# Antibody Fv design against a phage gp6-like head-tail connector protein

The starting design was an antibody Fv modelled against a phage gp6-like head-tail connector protein from Mycobacteriaceae. All structures and binding outcomes here were computed, not measured.

Target: MAAVTATQLGAYLNRTLNTTQADAVITMVTSLAESYTRGVGFTDHIPNSEIAAVVLGASARVISNARGLEFSEQYGPQSVAFHAAFGSWTVAEVFCLNRFRRRSA

Starting design: VH: EVQLVESGGGLVQPGGSLRLSCAASGFLFYYRPMTWVRQAPGKGLEWVSYISPKSKTIYYADSVKGRFTISRDNSKNTLYLQMNSLRAEDTAVYYCARNGYYSPRPVLDVWGQGTLVTVSS VL: DIQMTQSPSSLSASVGDRVTITCQASQDINKYLNWYQQKPGKAPKLLIYDASSLHTGVPSRFSGSGSGTDFTFTISSLQPEDIATYYCQQSYSSRLTFGQGTKVEIK

Structure prediction before any mutation:
């Protein structure tokens, strides 16, 4: 079990990334996934492998949609700039995350 | 702007105690591991302690283990270092640092300005 | 603990010179080595993580290489603003350790 990283994201996208931006995006997407599952599937804010795959893919989408926008981790994932680039969870992402949401009682 | 600000340093006698604070802003503090690093005057950097985001994993350098306690209050965005049984060799500037998510292993990407602790009779 | 040995302890070079600093680990640390720059009176600043990955905003004249036990940090063309002490730091172990530092000055 390991956090999604800027190195991993760069490899996934086959691109050199702005590391500060990638780090902020990963943190914000991870926080959204943890909020969605209400902590299920996370240990010390680190996702299991299934949720990590979702976080990686969604982070890649945010980076690809940024179009030069700069994100501030300070305002979190609800900021206008981040929300515009994130959009919403895809159907496939929701399918994965819901498996962990239904386990919270 | 990401910022870390240490406070609580000062002059203390050997055997005394101090509590350092590190106020964090501009990032999701509760999602970040944190680290203390110190630097004695004119010397190199020495890692002191690490704490995971929910305090589940904590590590100490041998030189401080049993005397120093790292902790955090995520509701206050504050990292702490309780230093007890202080010795002259603990005299240093103490930095708090944030771990970034660049690597599977710790990378200290943001540092505070440091706070000076002087242990002298 | 994993000991990190830097060479040299200090160096003096002219503007435009190529500067090379080495860092040796007491055991195999894979690629988990970071490089920091510390200017006088300031906190350290991350330059390079995982041996060779350049942090955003760091000039391209800085580079790093190596794996295992032997690592190299290079400034391809020394600039006046590069006067600082440089530290390697291993992250392979949960107990982080730094090299002793290399002070870089202009002749």
């Amino acid at each position: 079990m390991a956090a999604v990283t800027a190195t991993q994201l760069g490899a996934y996208l086959n691109r050199t990334l702005n590391t500060t931006q990638a780090d902020a995006v990963i943190t914000m997407v991870t926080s959204l996934a943890e909020s969605y599952t209400r902590g299920v599937g996370f240990t010390d804010h680190i996702p299991n492998s299934e949720i990590a795959a979702v976080v990686l893919g969604a982070s890649a989408r945010v980076i690809s949609n940024a179009r030069g926008l700069e994100f501030s981790e300070q305002y979190g994932p609800q900021s206008v700039a981040f929300h515009a680039a994130f959009g919403s969870w895809t159907v496939a992402e929701v399918f994965c995350l819901n498996r962990f949401r239904r386990r919270s009682a | 702007e990401v910022q870390l600000v240490e406070s609580g340093g000062g002059l203390v006698q050997p055997g005394g105690s101090l509590r350092l604070s590190c106020a964090a802003s501009g990032f999701l503090f509760y999602y970040r591991p944190m680290t203390w690093v110190r630097q004695a005057p004119g010397k190199g950097l020495e890692w002191v302690s690490y704490i995971s985001p929910k305090s589940k994993t904590i590590y100490y350098a041998d030189s401080v283990k049993g005397r120093f306690t790292i902790s955090r209050d995520n509701s206050k965005n504050t990292l702490y270092l309780q230093m007890n049984s202080l010795r002259a060799e603990d005299t240093a500037v103490y930095y708090c640092a944030r771990n970034g998510y660049y690597s599977p292993r710790p990378v200290l990407d943001v540092w505070g300005q440091g706070t000076l602790v002087t242990v002298s009779s | 603990d994993i000991q990190m040995t830097q060479s040299p302890s200090s160096l003096s070079a002219s503007v435009g010179d190529r500067v090379t600093i080495t860092c040796q680990a007491s055991q195999d640390i894979n690629k988990y080595l970071n490089w920091y720059q510390q200017k006088p009176g300031k906190a350290p600043k991350l330059l390079i993580y995982d041996a060779s990955s350049l942090h955003t905003g760091v000039p391209s004249r800085f580079s790093g290489s190596g794996s295992g036990t032997d690592f190299t940090f290079t400034i391809s063309s020394l600039q006046p603003e590069d006067i600082a002490t440089y530290y390697c730091q291993q992250s392979y172990s949960s107990r982080l350790t730094f090299g002793q530092g290399t002070k870089v000055e202009i002749k």

Numbering runs sequentially along each chain, not by an antibody scheme. The heavy chain made most of the interface. CDR-H1 lay across target T27, S31 and E34 and reached E73 and Q74. CDR-H2 met the target loop at D44 and H45, and CDR-H3 hydrogen-bonded to the backbone at target A6 and T7. Heavy R32 and R98 formed salt bridges with target D23, while light Y49, H55 and T56 gathered around target T19.

## 1. Heavy 28, 98 and 103

The heavy substitutions were L to S at position 28, R to L at 98 and S to L at 103. This variant was predicted to associate far less readily than the starting design. It could not be placed reliably on the target. Heavy L28 had rested against target T27 and E73, R98 had paired with D23, and S103 had only grazed T5. Losing hydrophobic contact and a complementary charge together may have been too costly.

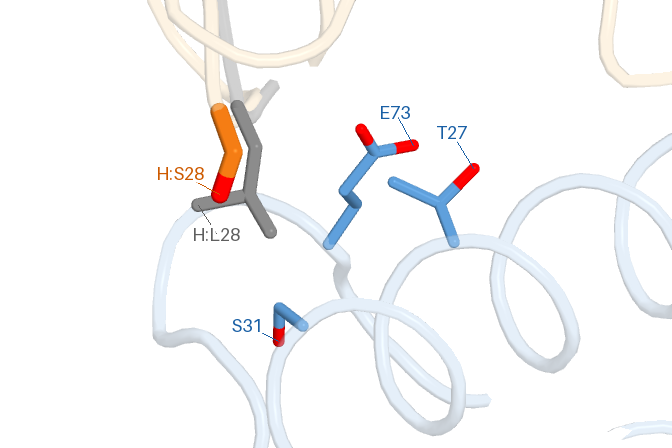
Heavy L to S at 28, overlaid on the earlier pose near target T27, S31 and E73, with the old side chain gray, the new one orange and target residues blue. Here and below, any dashes link polar atoms that lie close in one sampled model; the discussion ignores those that don't recur across predictions.

## 2. Heavy 26, 54 and 102

With heavy G to T at position 26, K to S at 54 and Y to N at 102, modelled binding was far weaker than in the starting design. No dependable pose emerged. Heavy G26 had bonded backbone to backbone with target Q74, K54 had paired with E34, and Y102 had covered T19 and D23. Threonine may have restricted the backbone, and asparagine offers little nonpolar surface.

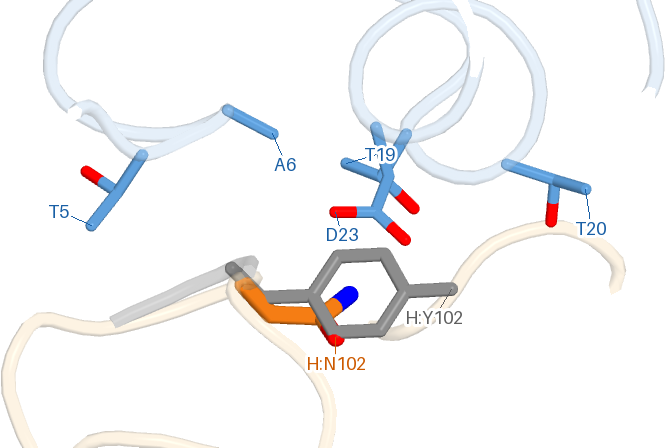
Heavy Y to N at 102, beside target T5, A6, T19, T20 and D23.

## 3. Heavy 52 and light 31

For heavy S to W at position 52 with light K to L at 31, predicted association was disfavored relative to the starting design. Heavy W52 touched target M1 and D44 but lost serine's hydrogen bond to D44. Heavy K56 also left D44, and Y102 lost its backbone pairing with target T7, suggesting that the bulky ring disturbed the fit. Light 31 made no lasting contact in either form.

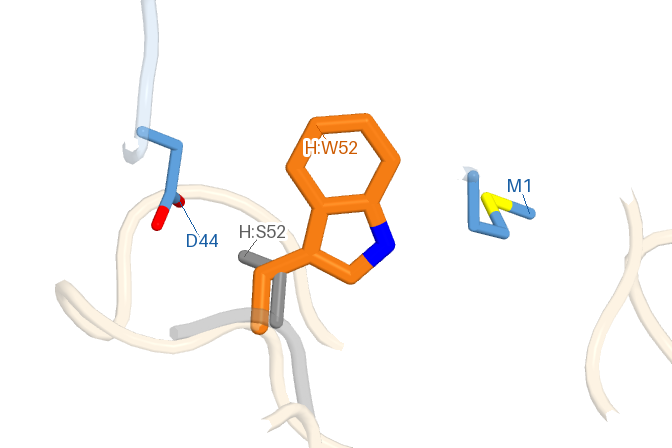
Heavy S to W at 52, beside target M1 and D44.

## 4. Heavy 32, 54 and 102

Heavy R to K at position 32, K to S at 54 and Y to L at 102 were together a predicted gain for binding. This became the best design so far. Heavy K32 preserved the salt bridges to target D23 and E73 and the hydrogen bond to T27. Heavy S54 traded a salt bridge with E34 for a hydrogen bond to D44, and L102 kept tyrosine's contacts with T7, T19 and D23.

No substitution could be credited alone. However, S54 had also appeared in variant 2, so that setback more likely involved position 26 or 102.

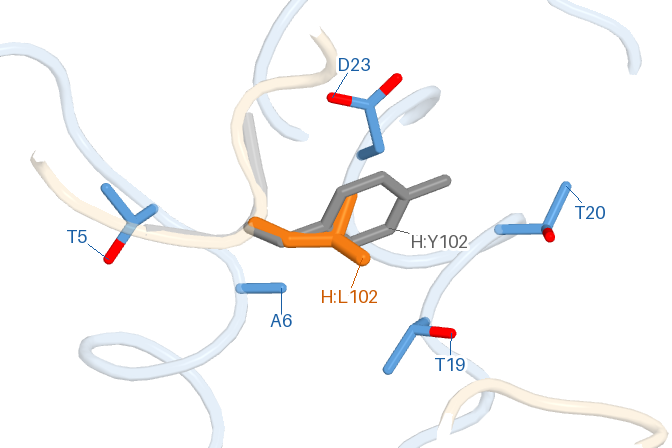
Heavy Y to L at 102, beside target T5, A6, T19, T20 and D23.

## 5. Heavy 28 and 98

The variant with heavy L to E at position 28 and R to Q at 98 was expected to associate far less readily than the best design so far. Heavy E28 brought a negative charge near target D23, while neutral Q98 gave up salt bridges to D23 and E73. CDR-H1 also lost its backbone hydrogen bonds to E73 and Q74. Both changes plausibly worsened the charge match with this acidic patch.

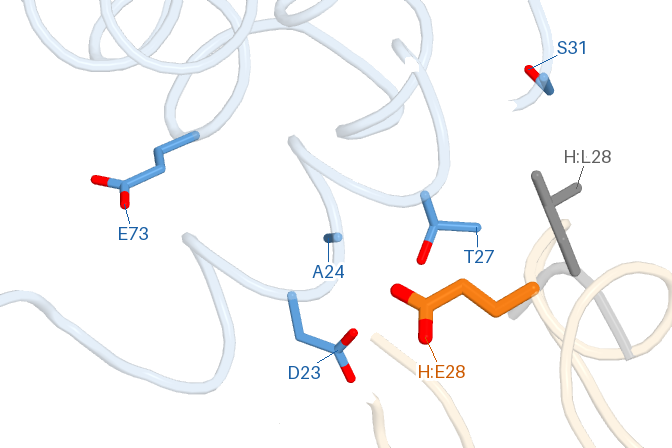
Heavy L to E at 28, beside target D23, A24, T27, S31 and E73.

## 6. Heavy 30 and 53

With heavy Y to T at position 30 and P to R at 53, computed binding was stronger, and the variant became the best design so far. Heavy P53 had merely lain against target D44. Arginine added a salt bridge and a backbone hydrogen bond there and extended along H45 and I46. Heavy T30 still touched H45, though without the earlier backbone hydrogen bond. The fuller coverage of this loop was a likely, but not isolated, cause.

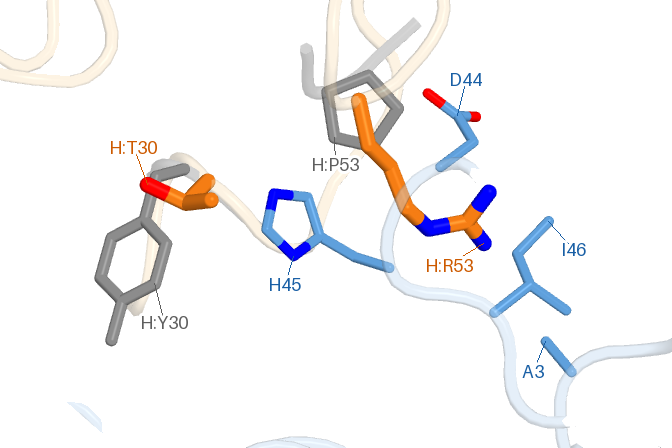
Heavy P to R at 53 and Y to T at 30, beside target A3, D44, H45 and I46.

## 7. Heavy 32 and 102

For heavy K to H at position 32 with L to S at 102, predicted association was strongly disfavored relative to the best design so far. The model found no convincing placement. Histidine is shorter than lysine and mostly neutral, so it probably could not bridge target D23 and E73. Serine also removed the nonpolar bulk that had rested on target T19.

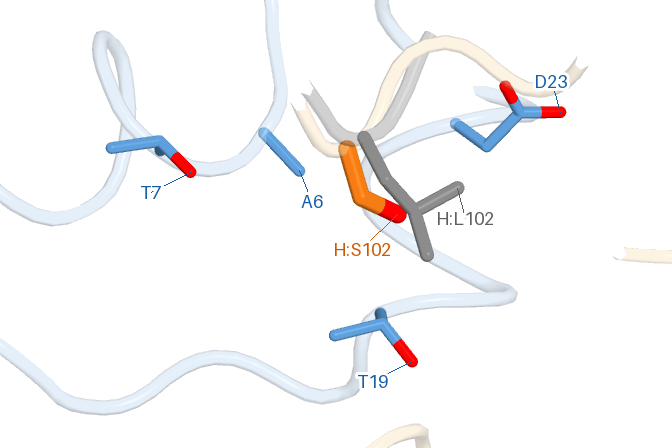
Heavy L to S at 102, overlaid on the earlier pose near target A6, T7, T19 and D23.

## 8. Heavy 52 and 102

Heavy S to A at position 52 and L to W at 102 were a large predicted loss for binding. The binder's position was again uncertain. Alanine lacks the hydroxyl that had bonded to target D44, and tryptophan may have been too broad for the space where heavy 102 met target T7 and T19.

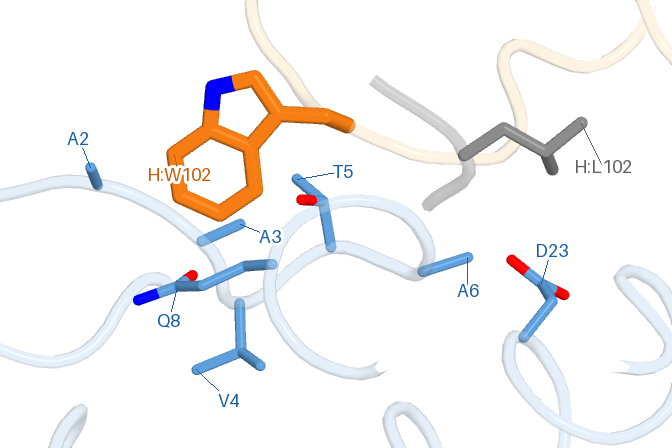
Heavy L to W at 102, overlaid on the earlier pose near target A2 through A6, Q8 and D23.

## 9. Heavy 26 and 27, light 49

The variant with heavy G to N at position 26, heavy F to V at 27 and light Y to M at 49 was predicted to associate less readily than the best design so far. Heavy N26 lost the backbone bond to target Q74, V27 only skimmed E73 through G76, and L28 lost its bond to E73. Light M49 still met target T19, so the loosened CDR-H1 seemed the likelier cause.

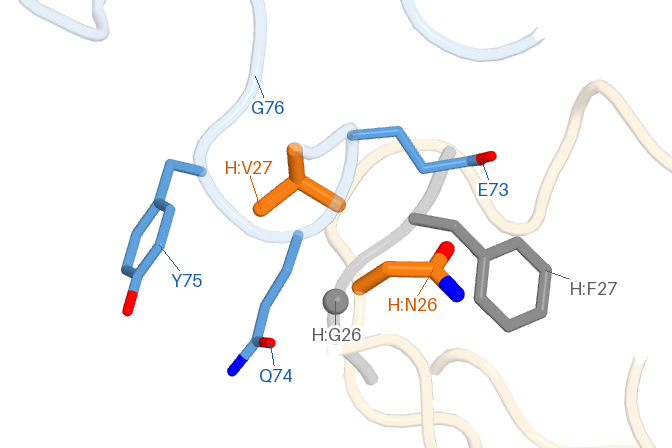
Heavy F to V at 27 and G to N at 26, with the old binder overlaid on the new pose near target E73 through G76.

## 10. Heavy 28, 53 and 101

With heavy L to Y at position 28, R to K at 53 and Y to M at 101, modelled binding was about as strong as in the best design so far, which was retained. Heavy Y28 spread onto target S31, E73 and G76, while K53 lost the D44 salt bridge and the I46 contact. Heavy M101 shed contacts with target A3, I26 and T27 but kept its backbone bonds to A6 and D23. Gains and losses may have cancelled.

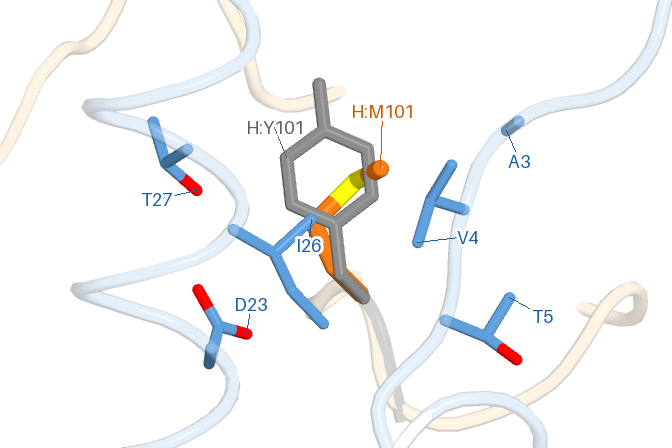
Heavy Y to M at 101, beside target A3, V4, T5, D23, I26 and T27.

## 11. Heavy 31 and 53, light 50

For heavy Y to G at position 31, heavy R to G at 53 and light D to G at 50, computed association was strongly disfavored relative to the best design so far. No trustworthy complex resulted. Heavy Y31 had spanned target T27, T30, S31 and H45 while bonding to E34, and R53 had covered D44 through I46. Removing both side chains probably mattered more than changing light D50, which had only brushed target T7.

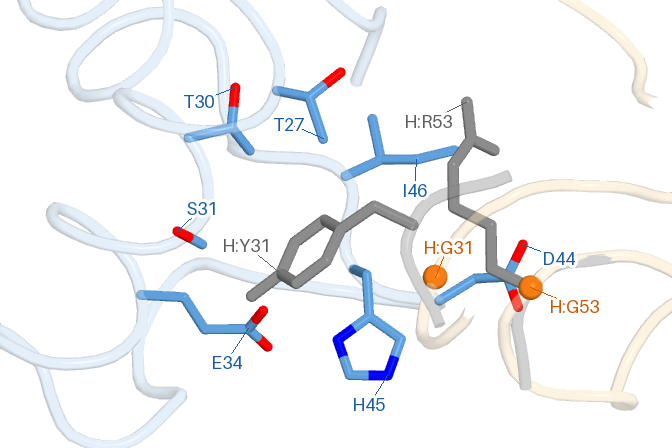
Heavy Y to G at 31 and R to G at 53, overlaid on the earlier pose near target T27, T30, S31, E34 and D44 through I46.

## 12. Heavy 30, 101 and 104

Heavy T to K at position 30, Y to S at 101 and P to D at 104 were a predicted gain for binding, giving a new best design so far. Heavy K30 stayed against target H45. Heavy S101 gave up the ring's contacts but kept the backbone bonds to A6 and D23, and D104 scarcely reached T5, where proline had rested. Heavy R53 exchanged its D44 salt bridge for a hydrogen bond to the H45 backbone. These contacts did not clearly explain the gain.

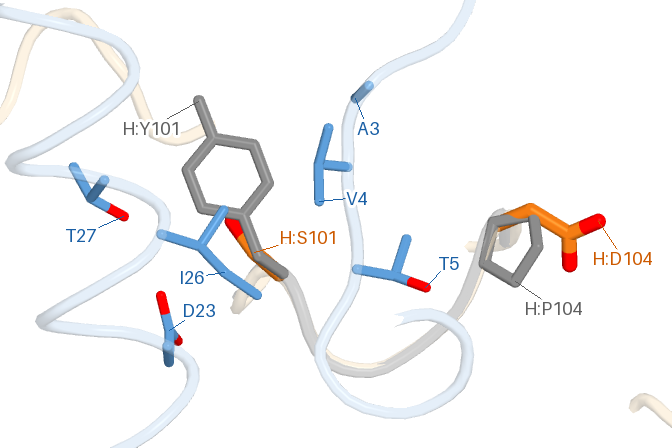
Heavy Y to S at 101 and P to D at 104, beside target A3, V4, T5, D23, I26 and T27.

## 13. Heavy 27 and 56

The variant with heavy F to Y at position 27 and K to Y at 56 was expected to associate far less readily than the best design so far. Its pose was unresolved. Heavy F27 had lain against target E73, and K56 against T43 and D44. The added hydroxyl may have fitted poorly, or a rigid ring may have suited the acidic loop less than a flexible, positive lysine.

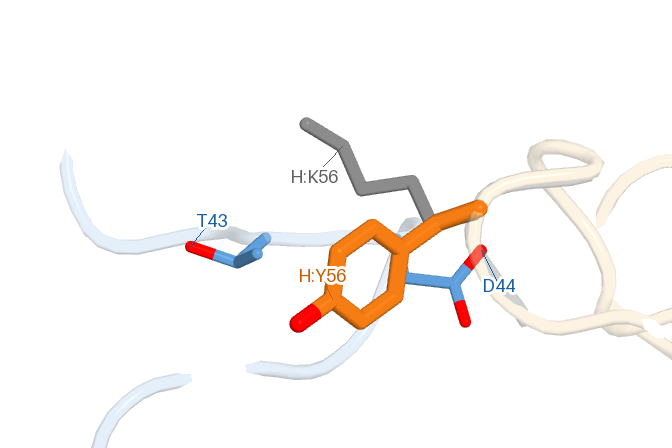
Heavy K to Y at 56, overlaid on the earlier pose near target T43 and D44.

## 14. Heavy 30 and 101, light 55

With heavy K to Q at position 30, heavy S to Y at 101 and light H to S at 55, predicted binding was weaker than in the best design so far. Heavy Q30 still touched target H45, and Y101 regained its ring contacts. However, light S55 lost the hydrogen bond to target T19, heavy L28 its bond to E73, and heavy R53 its bond to H45. The extra aromatic contact apparently did not compensate.

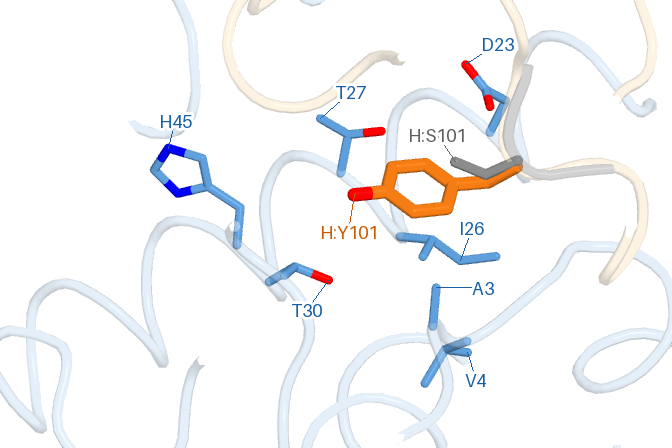
Heavy S to Y at 101, beside target A3, V4, D23, I26, T27, T30 and H45.

## 15. Heavy 26, 28 and 31

For heavy G to P at position 26, L to F at 28 and Y to W at 31, modelled association was disfavored relative to the best design so far. Heavy P26 lost the backbone bond to target Q74, and F28 drew away from T27, M28 and E73. Heavy W31 still bonded to E34 but no longer touched T30. Since tyrosine had been accommodated at 28, ring size alone was an unlikely explanation, and proline may have distorted the loop.

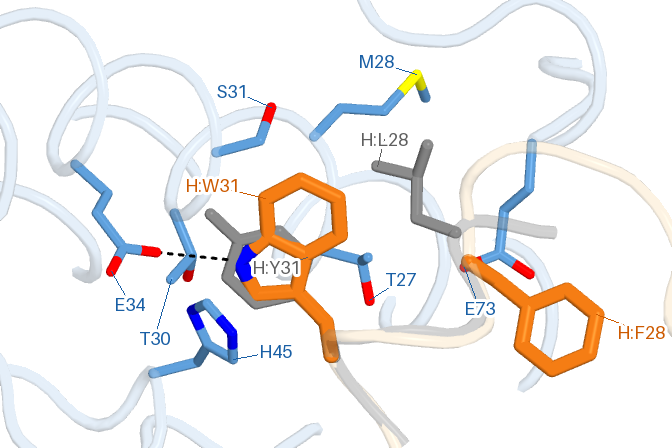
Heavy Y to W at 31 and L to F at 28, beside target T27, M28, T30, S31, E34, H45 and E73.

## 16. Heavy 53, 101 and 102

Heavy R to P at position 53, S to Y at 101 and L to Y at 102, all reversions, were a predicted loss against the best design so far. Heavy P53 lost the hydrogen bonds to target D44 and H45 and the contact with I46. The tyrosines kept their backbone bonds and added contact with target D23, I26 and T27, which apparently could not offset the poorer hold on that loop.

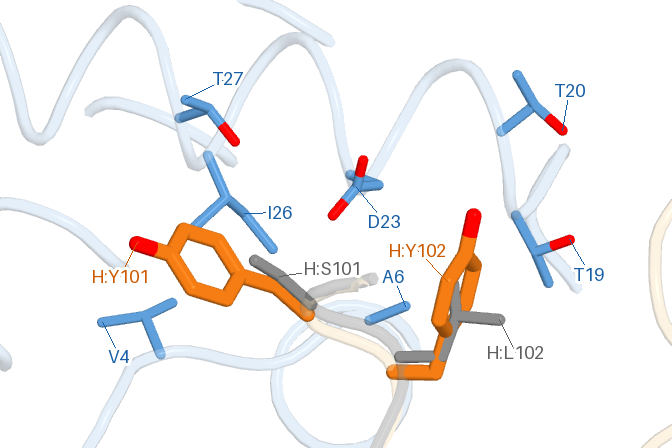
Heavy S to Y at 101 and L to Y at 102, beside target V4, A6, T19, T20, D23, I26 and T27.

## The final design

Variant 12 was the best overall, with a confidently modelled interface and predicted binding far stronger than at the start. It carried heavy K30, K32, R53, S54, S101, L102 and D104, with the light chain unchanged.

Final design: VH: EVQLVESGGGLVQPGGSLRLSCAASGFLFKYKPMTWVRQAPGKGLEWVSYISRSSKTIYYADSVKGRFTISRDNSKNTLYLQMNSLRAEDTAVYYCARNGSLSDRPVLDVWGQGTLVTVSS VL: DIQMTQSPSSLSASVGDRVTITCQASQDINKYLNWYQQKPGKAPKLLIYDASSLHTGVPSRFSGSGSGTDFTFTISSLQPEDIATYYCQQSYSSRLTFGQGTKVEIK

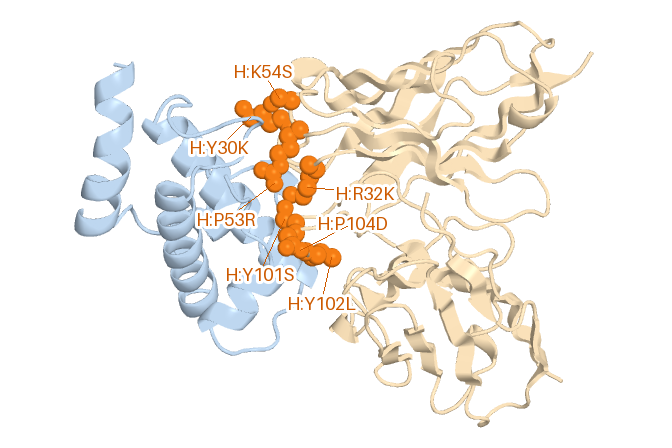
The whole final complex, with the target pale blue, the binder pale orange and side chains that differ from the start as orange spheres.

## What the target wants

Because substitutions came in groups, these preferences are inferences. The predictions favored positive side chains at heavy 32 and 98, facing the acidic patch of target D23 and E73. In CDR-H1 they favored G26 and F27 by target Q74 and E73, leucine or possibly tyrosine at 28, and Y31 along the helix from T27 to E34. The target's D44 to I46 loop suited small hydroxyls at heavy 52 and 54, arginine at 53, and lysines at 30 and 56.

Heavy 101 and 102 supplied backbone bonds to target A6, T7 and D23. Serine sufficed at 101, while 102 did best with a medium-sized hydrophobic residue. Light H55 and T56 held target T19 and N18.

The predictions argued against replacing heavy G26, adding negative charge near target D23, removing the positive charges facing it, or stripping heavy 31 and 53 to glycine. They also disfavored tryptophan at heavy 52 or 102 and small polar residues at 102.